# Mutations in a minibinder against a Crp/Fnr family regulator

The target is a Crp/Fnr family transcriptional regulator from Oscillatoriales.

Target sequence: MTSTNVNSTTLSLEKIVERIFAFRQITPIDRELLKTVLLSKDSFTSQDHSQINRVYEGVRSGTIWVIKDEK

Starting binder sequence: SVRDMTDEQVERRAMGLAANLNDENIQAFARVMKAAIRLGRPRVVRKVVRRTKRDLKEAEGGLNPHEREMARKMGRALDVVSFAATLMAYDQ

The two are predicted to dock like this:
Amino acid sequence: MTSTNVNSTTLSLEKIVERIFAFRQITPIDRELLKTVLLSKDSFTSQDHSQINRVYEGVRSGTIWVIKDEK
Amino acid sequence: SVRDMTDEQVERRAMGLAANLNDENIQAFARVMKAAIRLGRPRVVRKVVRRTKRDLKEAEGGLNPHEREMARKMGRALDVVSFAATLMAYDQ
């Protein structure tokens, strides 16, 4: 019986957005992570806002594919 | 508690906070909107965001420097909650 737990206590908007653009898709897990960051942070830098806008525009333009929840 | 409020009550509370912009009210506004998002109620969030942005635009030319700073802080809060509500719409 083996159990491996790797926890990161750091959840950053930049890392989530970097993954989305690297794969050109936004998955349900990505959206949940984004919502968690957006709901927990009290302040956002201008770079954070730029990255939020990049994702929004990427989806609108079709550059980022929305992966739907199969549930 | 937002859980116990109707969408109309949530909207009324949020619009009341947005009518008198200061740091405390902007933070309270954000908390109300985030609670509505957590409860899966993005329609009222989007309605409040649209109405508040309209009010800020209408007031824009008459603001002193401090009021303009508060309006800018509110605008940033609105962008965050609007994006979070949009992400919820993708899950529909």

All structures here are predicted, and every binding outcome is computed from them rather than measured.

## Design 1: glutamine in place of Asp91

With glutamine in place of the binder's Asp91, predicted affinity is sharply down from the starting sequence, which remains the working design. Asp91, on helix 4, forms salt bridges with the target's Arg31 and Lys35. Glutamine only grazes target residues Arg31, Lys68 and Asp69, and the binder's Tyr90 also loses its packing against Arg31. An amide can form hydrogen bonds but carries no charge, so this basic patch probably needs an acidic partner.

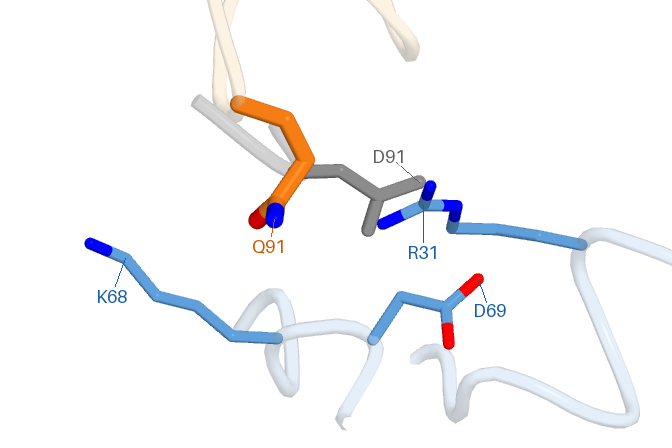
Glutamine (orange) in place of Asp91 (gray), with the old binder laid onto the new pose and target residues Arg31, Lys68 and Asp69 in blue. In every panel, a dashed line is a polar contact in that particular model; a bond that most other predictions lack is treated as absent in the text.

## Design 2: tryptophan in place of Tyr90

Given tryptophan in place of Tyr90, the binder is expected to roughly equal the working design in binding, and the mutation is not kept. This helix 4 tyrosine rests against the target's Arg31, Val59 and Val66. The larger indole keeps those partners and also reaches the target's Ile26 and Val55. There appears to be room for a bigger ring, although the added contact brings no clear benefit.

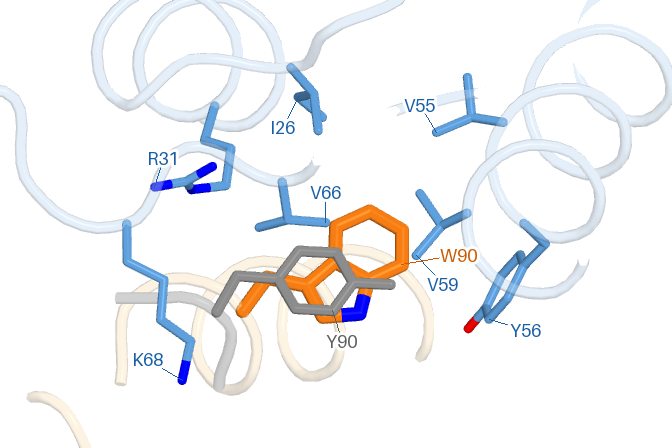
Tryptophan in place of Tyr90, with target residues including Ile26, Arg31, Val55, Val59 and Val66.

## Design 3: tyrosine in place of Phe83

Carrying tyrosine in place of Phe83, the binder is impaired in predicted binding relative to the working design. Phe83 projects from helix 4 into a hydrophobic pocket formed by the target's Leu34, Leu38, Ile52, Val55 and Tyr56. Of these, tyrosine retains only Ile52. Burying a hydroxyl without a hydrogen-bond partner is costly, which may keep the ring from settling in.

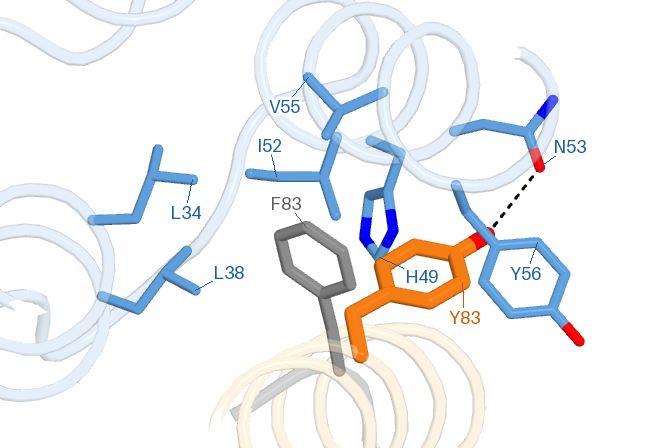
Tyrosine in place of Phe83, with target residues including Leu34, Leu38, Ile52, Val55 and Tyr56.

## Design 4: arginine in place of Phe83

For arginine in place of Phe83, the computed effect on binding is unfavorable. Arginine hydrogen bonds to the target's Asn53 and lies against its Tyr56, giving up the rest of the pocket. The pose shifts, and the binder's Ile37 and Leu87 come away from the target's Leu39 and Leu34, respectively. New polar contacts, including one from the binder's Asp79 to the target's His49, apparently cannot repay the lost hydrophobic packing.

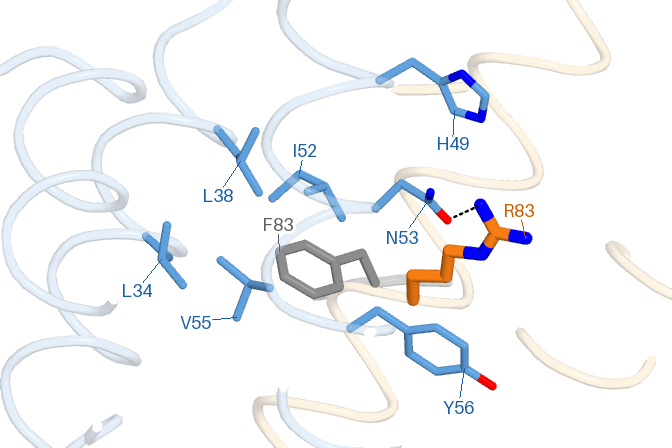
Arginine in place of Phe83, with target residues including Leu34, His49, Asn53 and Tyr56.

## Design 5: glycine in place of Phe83

With glycine in place of Phe83, binding is expected to fall, so the working design keeps phenylalanine. Lacking a side chain, glycine leaves the pocket empty and only brushes the target's Tyr56. Since no hydroxyl or charge is introduced, the result suggests that the ring's packing matters in itself, though glycine's poor helix propensity may contribute.

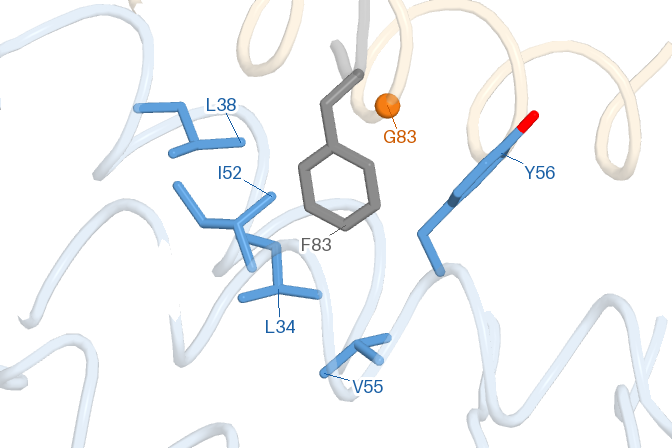
Glycine in place of Phe83, with the target's Leu34, Leu38, Ile52, Val55 and Tyr56.

## Design 6: arginine in place of Tyr90

Arginine in place of Tyr90 sends predicted affinity far below that of the working design. Tyrosine lies against the target's Arg31, Val59 and Val66, whereas the mutant cannot be placed reliably on the target, so its contacts are unknown. A plausible cause is that a positive charge suits neither the nonpolar valines nor the like-charged Arg31.

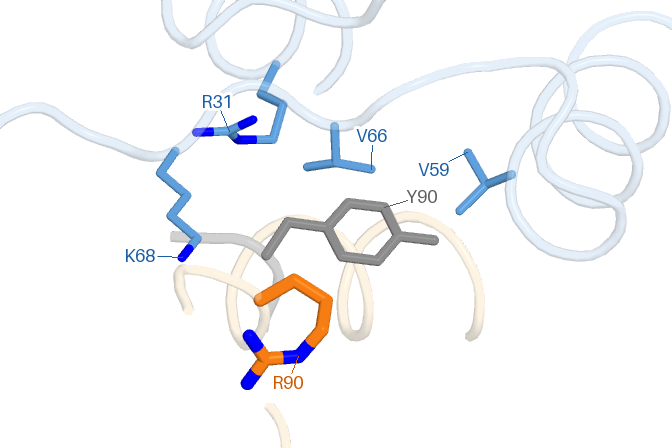
Arginine in place of Tyr90, with the target's Arg31, Val59, Val66 and Lys68.

## Design 7: phenylalanine in place of Tyr90

Given phenylalanine in place of Tyr90, the binder is expected to fall short of the working design in binding, and tyrosine stays. The ring still meets the target's Arg31, Val59 and Val66, so the contacts do not explain the loss. Tyrosine and tryptophan both combine an aromatic ring with a hydrogen-bond donor, and this site may prefer that combination.

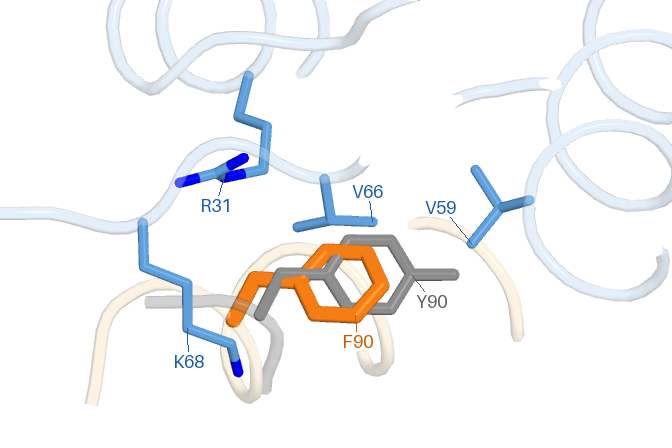
Phenylalanine in place of Tyr90, with the target's Arg31, Val59, Val66 and Lys68.

## Design 8: phenylalanine in place of Leu87

Carrying phenylalanine in place of Leu87, the binder is severely impaired in modelled binding relative to the working design. Leu87, one helical turn from Phe83, nestles against the target's Leu34 and Lys35. The ring instead meets the target's Ile26, Arg31, Val55 and Val59. Both side chains are hydrophobic, so shape is the likely problem: a rigid ring may not fit where the smaller, branched leucine does.

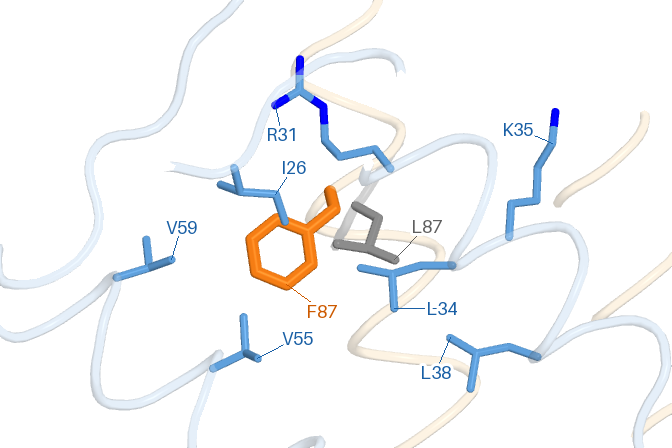
Phenylalanine in place of Leu87, with target residues including Ile26, Arg31, Leu34, Lys35, Val55 and Val59.

## Design 9: tyrosine in place of Met88

For tyrosine in place of Met88, the predicted effect on binding is about neutral, and methionine is retained. Either side chain at this helix 4 position only skims the target's Lys35, which probably explains the tolerance. Elsewhere, the binder's Lys34 gains a salt bridge to the target's Asp42 and the binder's Tyr90 leaves the target's Val59, with no clear net effect.

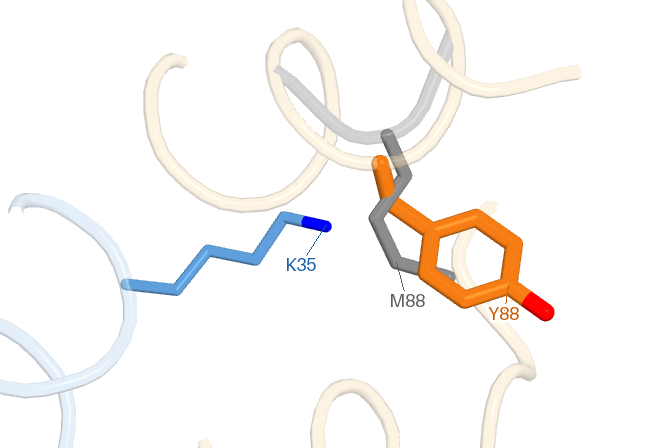
Tyrosine in place of Met88, with the target's Lys35.

## Design 10: glutamine in place of Arg76

With glutamine in place of Arg76, binding is expected to rise, and this becomes the working design. Both residues lean from helix 4 onto the target's His49, so the contacts offer no direct explanation. One possibility is that a shorter, neutral, polar side chain sits more comfortably beside histidine than a long, positive one.

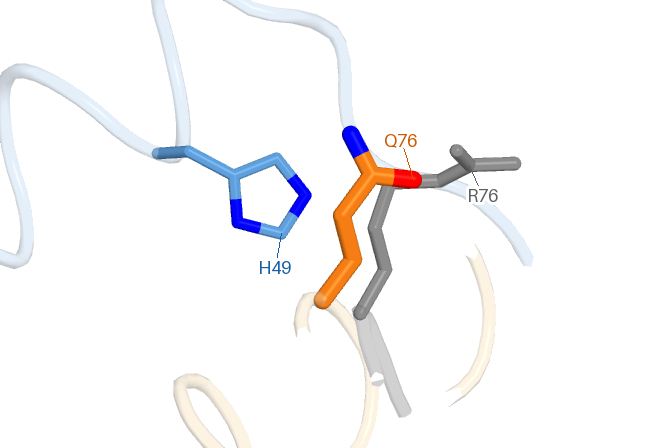
Glutamine in place of Arg76, with the target's His49.

## Design 11: methionine in place of Lys34

Methionine in place of Lys34 takes predicted affinity steeply down from the new working design. Lys34, on binder helix 2, lies along the target's Leu39 and hydrogen bonds to the backbone of its Lys41. Methionine packs against the target's Leu38 and Leu39 but cannot donate that bond, and the binder's Ile37 and Ala84 lose their hold on those leucines. The lysine's amino group may help position helix 2.

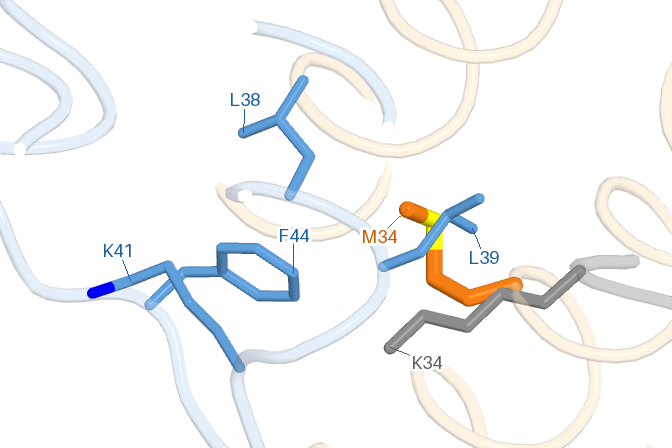
Methionine in place of Lys34, with the target's Leu38, Leu39, Lys41 and Phe44.

## Design 12: aspartate in place of Gln92

Given aspartate in place of Gln92, the binder is expected to bind about as well as the working design, and the mutation is set aside. Gln92, in the loop at the binder's C-terminus, has no lasting contact with the target. Aspartate makes only glancing contact with the target's Lys68. A charge on an exposed, probably mobile chain end seems to add little.

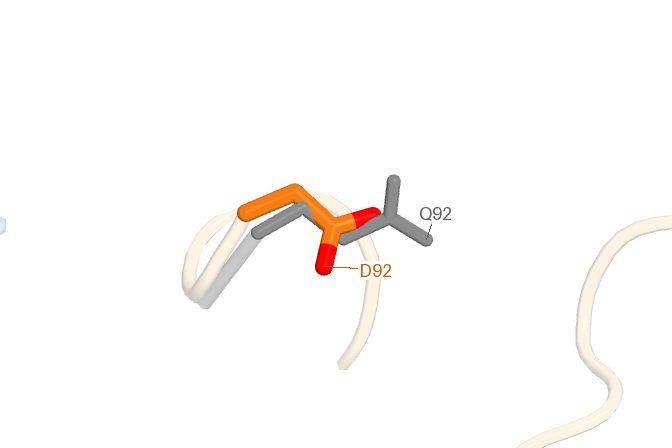
Aspartate in place of Gln92, with no target residue close enough to be drawn.

## Design 13: leucine in place of Gln76

Carrying leucine in place of Gln76, the binder is weaker in predicted binding than the working design, so glutamine stays. Leucine also rests on the target's His49. The binder's Ala84 loses the target's Leu38, while binder residues Lys34 and Asp79 gain contacts. These mixed changes give no clear cause, but the variants together suggest a preference for a polar, uncharged residue at position 76.

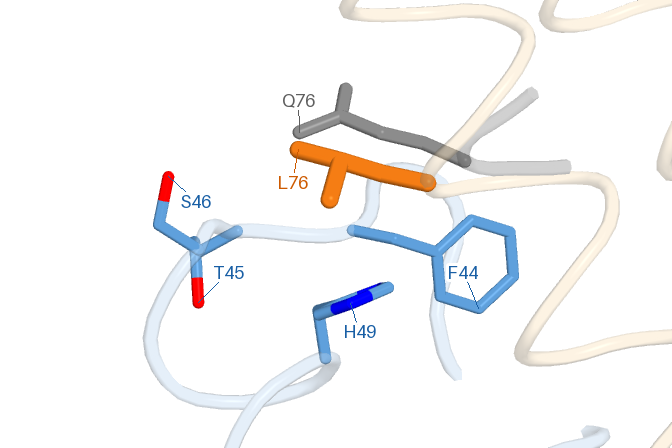
Leucine in place of Gln76, with the target's Phe44, Thr45, Ser46 and His49.

## Design 14: leucine in place of Pro42

For leucine in place of Pro42, the computed effect on binding is favorable, and the mutation joins Gln76 in the working design. Neither residue, on binder helix 3, makes steady contact with the target. On helix 4, however, Ser82 now packs against the target's Tyr56, and Thr86 hydrogen bonds to it. Proline restricts the backbone and lacks an amide hydrogen, so leucine may act indirectly, by letting the binder's helices settle into a better arrangement.

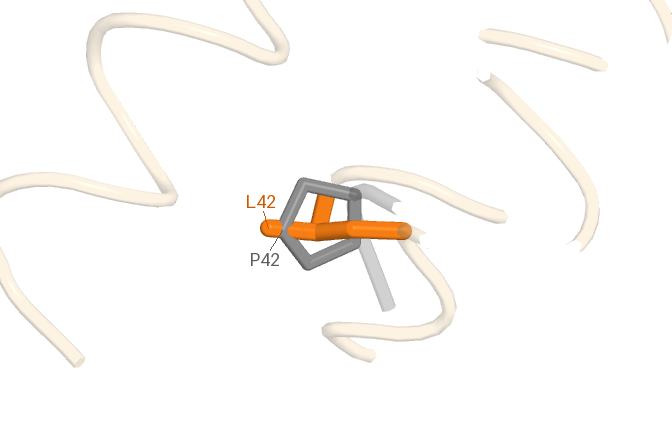
Leucine in place of Pro42, with no target residue near enough to appear.

## Design 15: alanine in place of Lys34

With alanine in place of Lys34, binding is expected to fall. In the working design, the lysine now hydrogen bonds to the backbone of the target's Leu38 and Lys41 and lies against its Leu39. Alanine keeps only the Leu39 contact. The binder's Gln27 and Arg31 pick up the target's Asp42, through packing and a salt bridge respectively, which may cushion the loss of the backbone bonds.

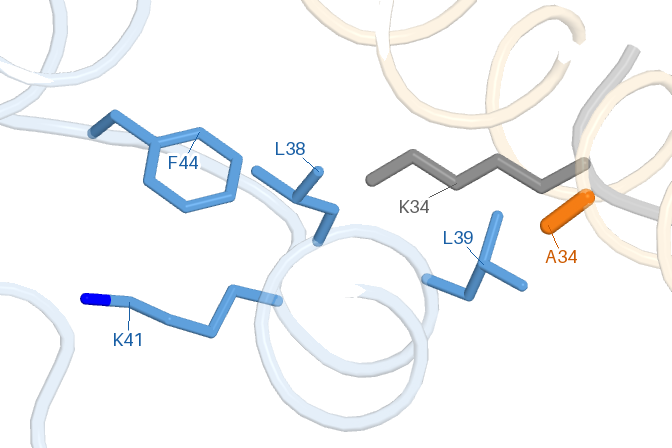
Alanine in place of Lys34, with the target's Leu38, Leu39, Lys41 and Phe44.

## Design 16: lysine in place of Ala84

Lysine in place of Ala84 leaves predicted affinity far below that of the working design. The alanine's methyl group, on helix 4, sits directly against the target's Leu38. No dependable pose emerges for the mutant, so its contacts cannot be read. Most likely, a long, charged side chain finds neither room nor water at such a close hydrophobic junction.

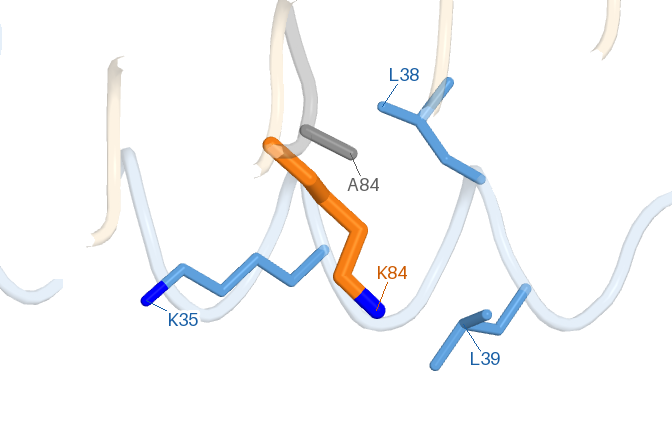
Lysine in place of Ala84, with the target's Lys35, Leu38 and Leu39.

## Design 17: phenylalanine in place of Lys34

Given phenylalanine in place of Lys34, the binder is expected to fall far short of the working design in binding, and lysine stays. The ring forms none of lysine's backbone hydrogen bonds and scarcely reaches the target's Leu38 and Leu39. Binder helix 4 loosens too: Phe83 and Ala84 leave the target's Leu38, and Ser82 leaves its Tyr56. Methionine and phenylalanine both cost more than alanine, suggesting that nonpolar bulk here disturbs neighboring packing on top of the lost bonds.

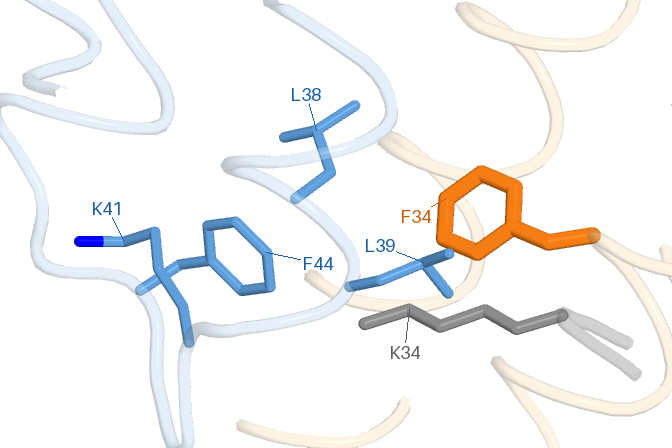
Phenylalanine in place of Lys34, with the target's Leu38, Leu39, Lys41 and Phe44.

## Design 18: threonine in place of Asp79

Carrying threonine in place of Asp79, the binder is improved in predicted binding and becomes the working design. Asp79, on helix 4, only brushes the target's Asn53, while threonine lightly touches its Ile52, Asn53 and Tyr56. The binder's Phe83 loses the target's Leu34 and Ile52, and the binder's Thr86 loses its hydrogen bond to Tyr56, so the contacts do not account for the gain. Removing a charge from the rim of the hydrophobic pocket may make that rim easier to bury.

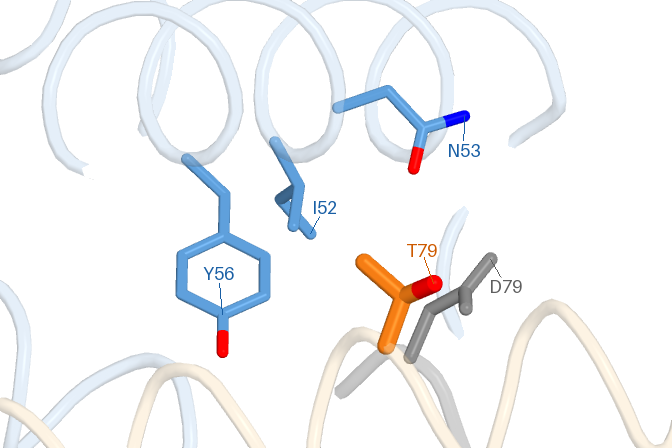
Threonine in place of Asp79, with the target's Ile52, Asn53 and Tyr56.

## Design 19: tyrosine in place of Leu87

For tyrosine in place of Leu87, the predicted effect on binding is strongly unfavorable, and leucine is retained. In the working design, Leu87 fits against the target's Arg31, Leu34 and Lys35. The mutant's placement is too uncertain to assign contacts. As with phenylalanine, an aromatic ring is probably too bulky and rigid for this spot.

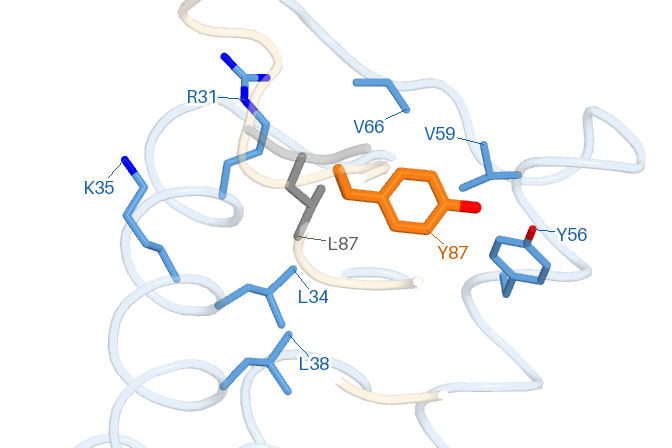
Tyrosine in place of Leu87, with target residues including Arg31, Leu34, Lys35 and Leu38.

## The final design

The best design carries glutamine in place of Arg76, leucine in place of Pro42 and threonine in place of Asp79. It is predicted to bind far better than the starting binder, and its interface is modelled with confidence.

Final binder sequence: SVRDMTDEQVERRAMGLAANLNDENIQAFARVMKAAIRLGRLRVVRKVVRRTKRDLKEAEGGLNPHEREMARKMGQALTVVSFAATLMAYDQ

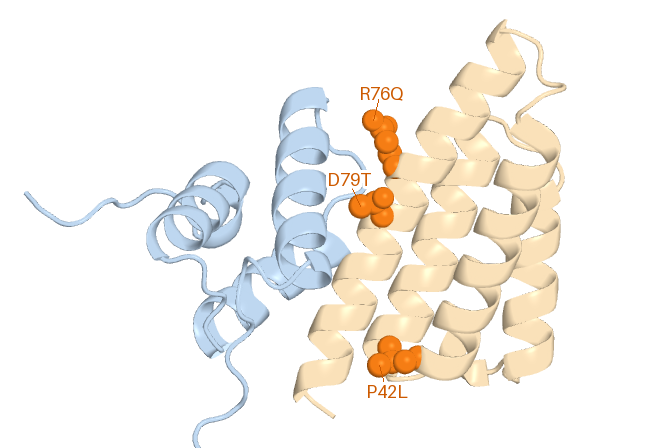
The whole final complex, with the target in pale blue, the binder in pale orange and the side chains that differ from the start as orange spheres.

## What this target wants from a binder

The predictions favor a closely fitted hydrophobic face on binder helix 4. Phe83 meets the target's Leu38, Val55 and Tyr56, while binder residues Val80 and Ala84 also cover Leu38. Position 83 does best with an unsubstituted ring, position 84 with a small nonpolar residue, and position 87 with leucine, which lies against the target's Arg31, Leu34 and Lys35. Position 90 accepts tyrosine or tryptophan.

Around this face, the predictions favor specific polar anchors. An acidic residue at binder position 91 pairs with the target's Arg31 and Lys35. On binder helix 2, Lys34 and Arg38 hydrogen bond to the target's backbone and join Ile37 around the target's Leu39, although only Lys34 is tested by mutation. Neutral polar residues are preferred at binder positions 76 and 79, and leucine is preferred to proline at position 42, away from the interface.

The changes to avoid in the binder, by these predictions, are positive charges at positions 83, 84 and 90, aromatic rings at 87, nonpolar replacements for Lys34, and loss of the charge at 91.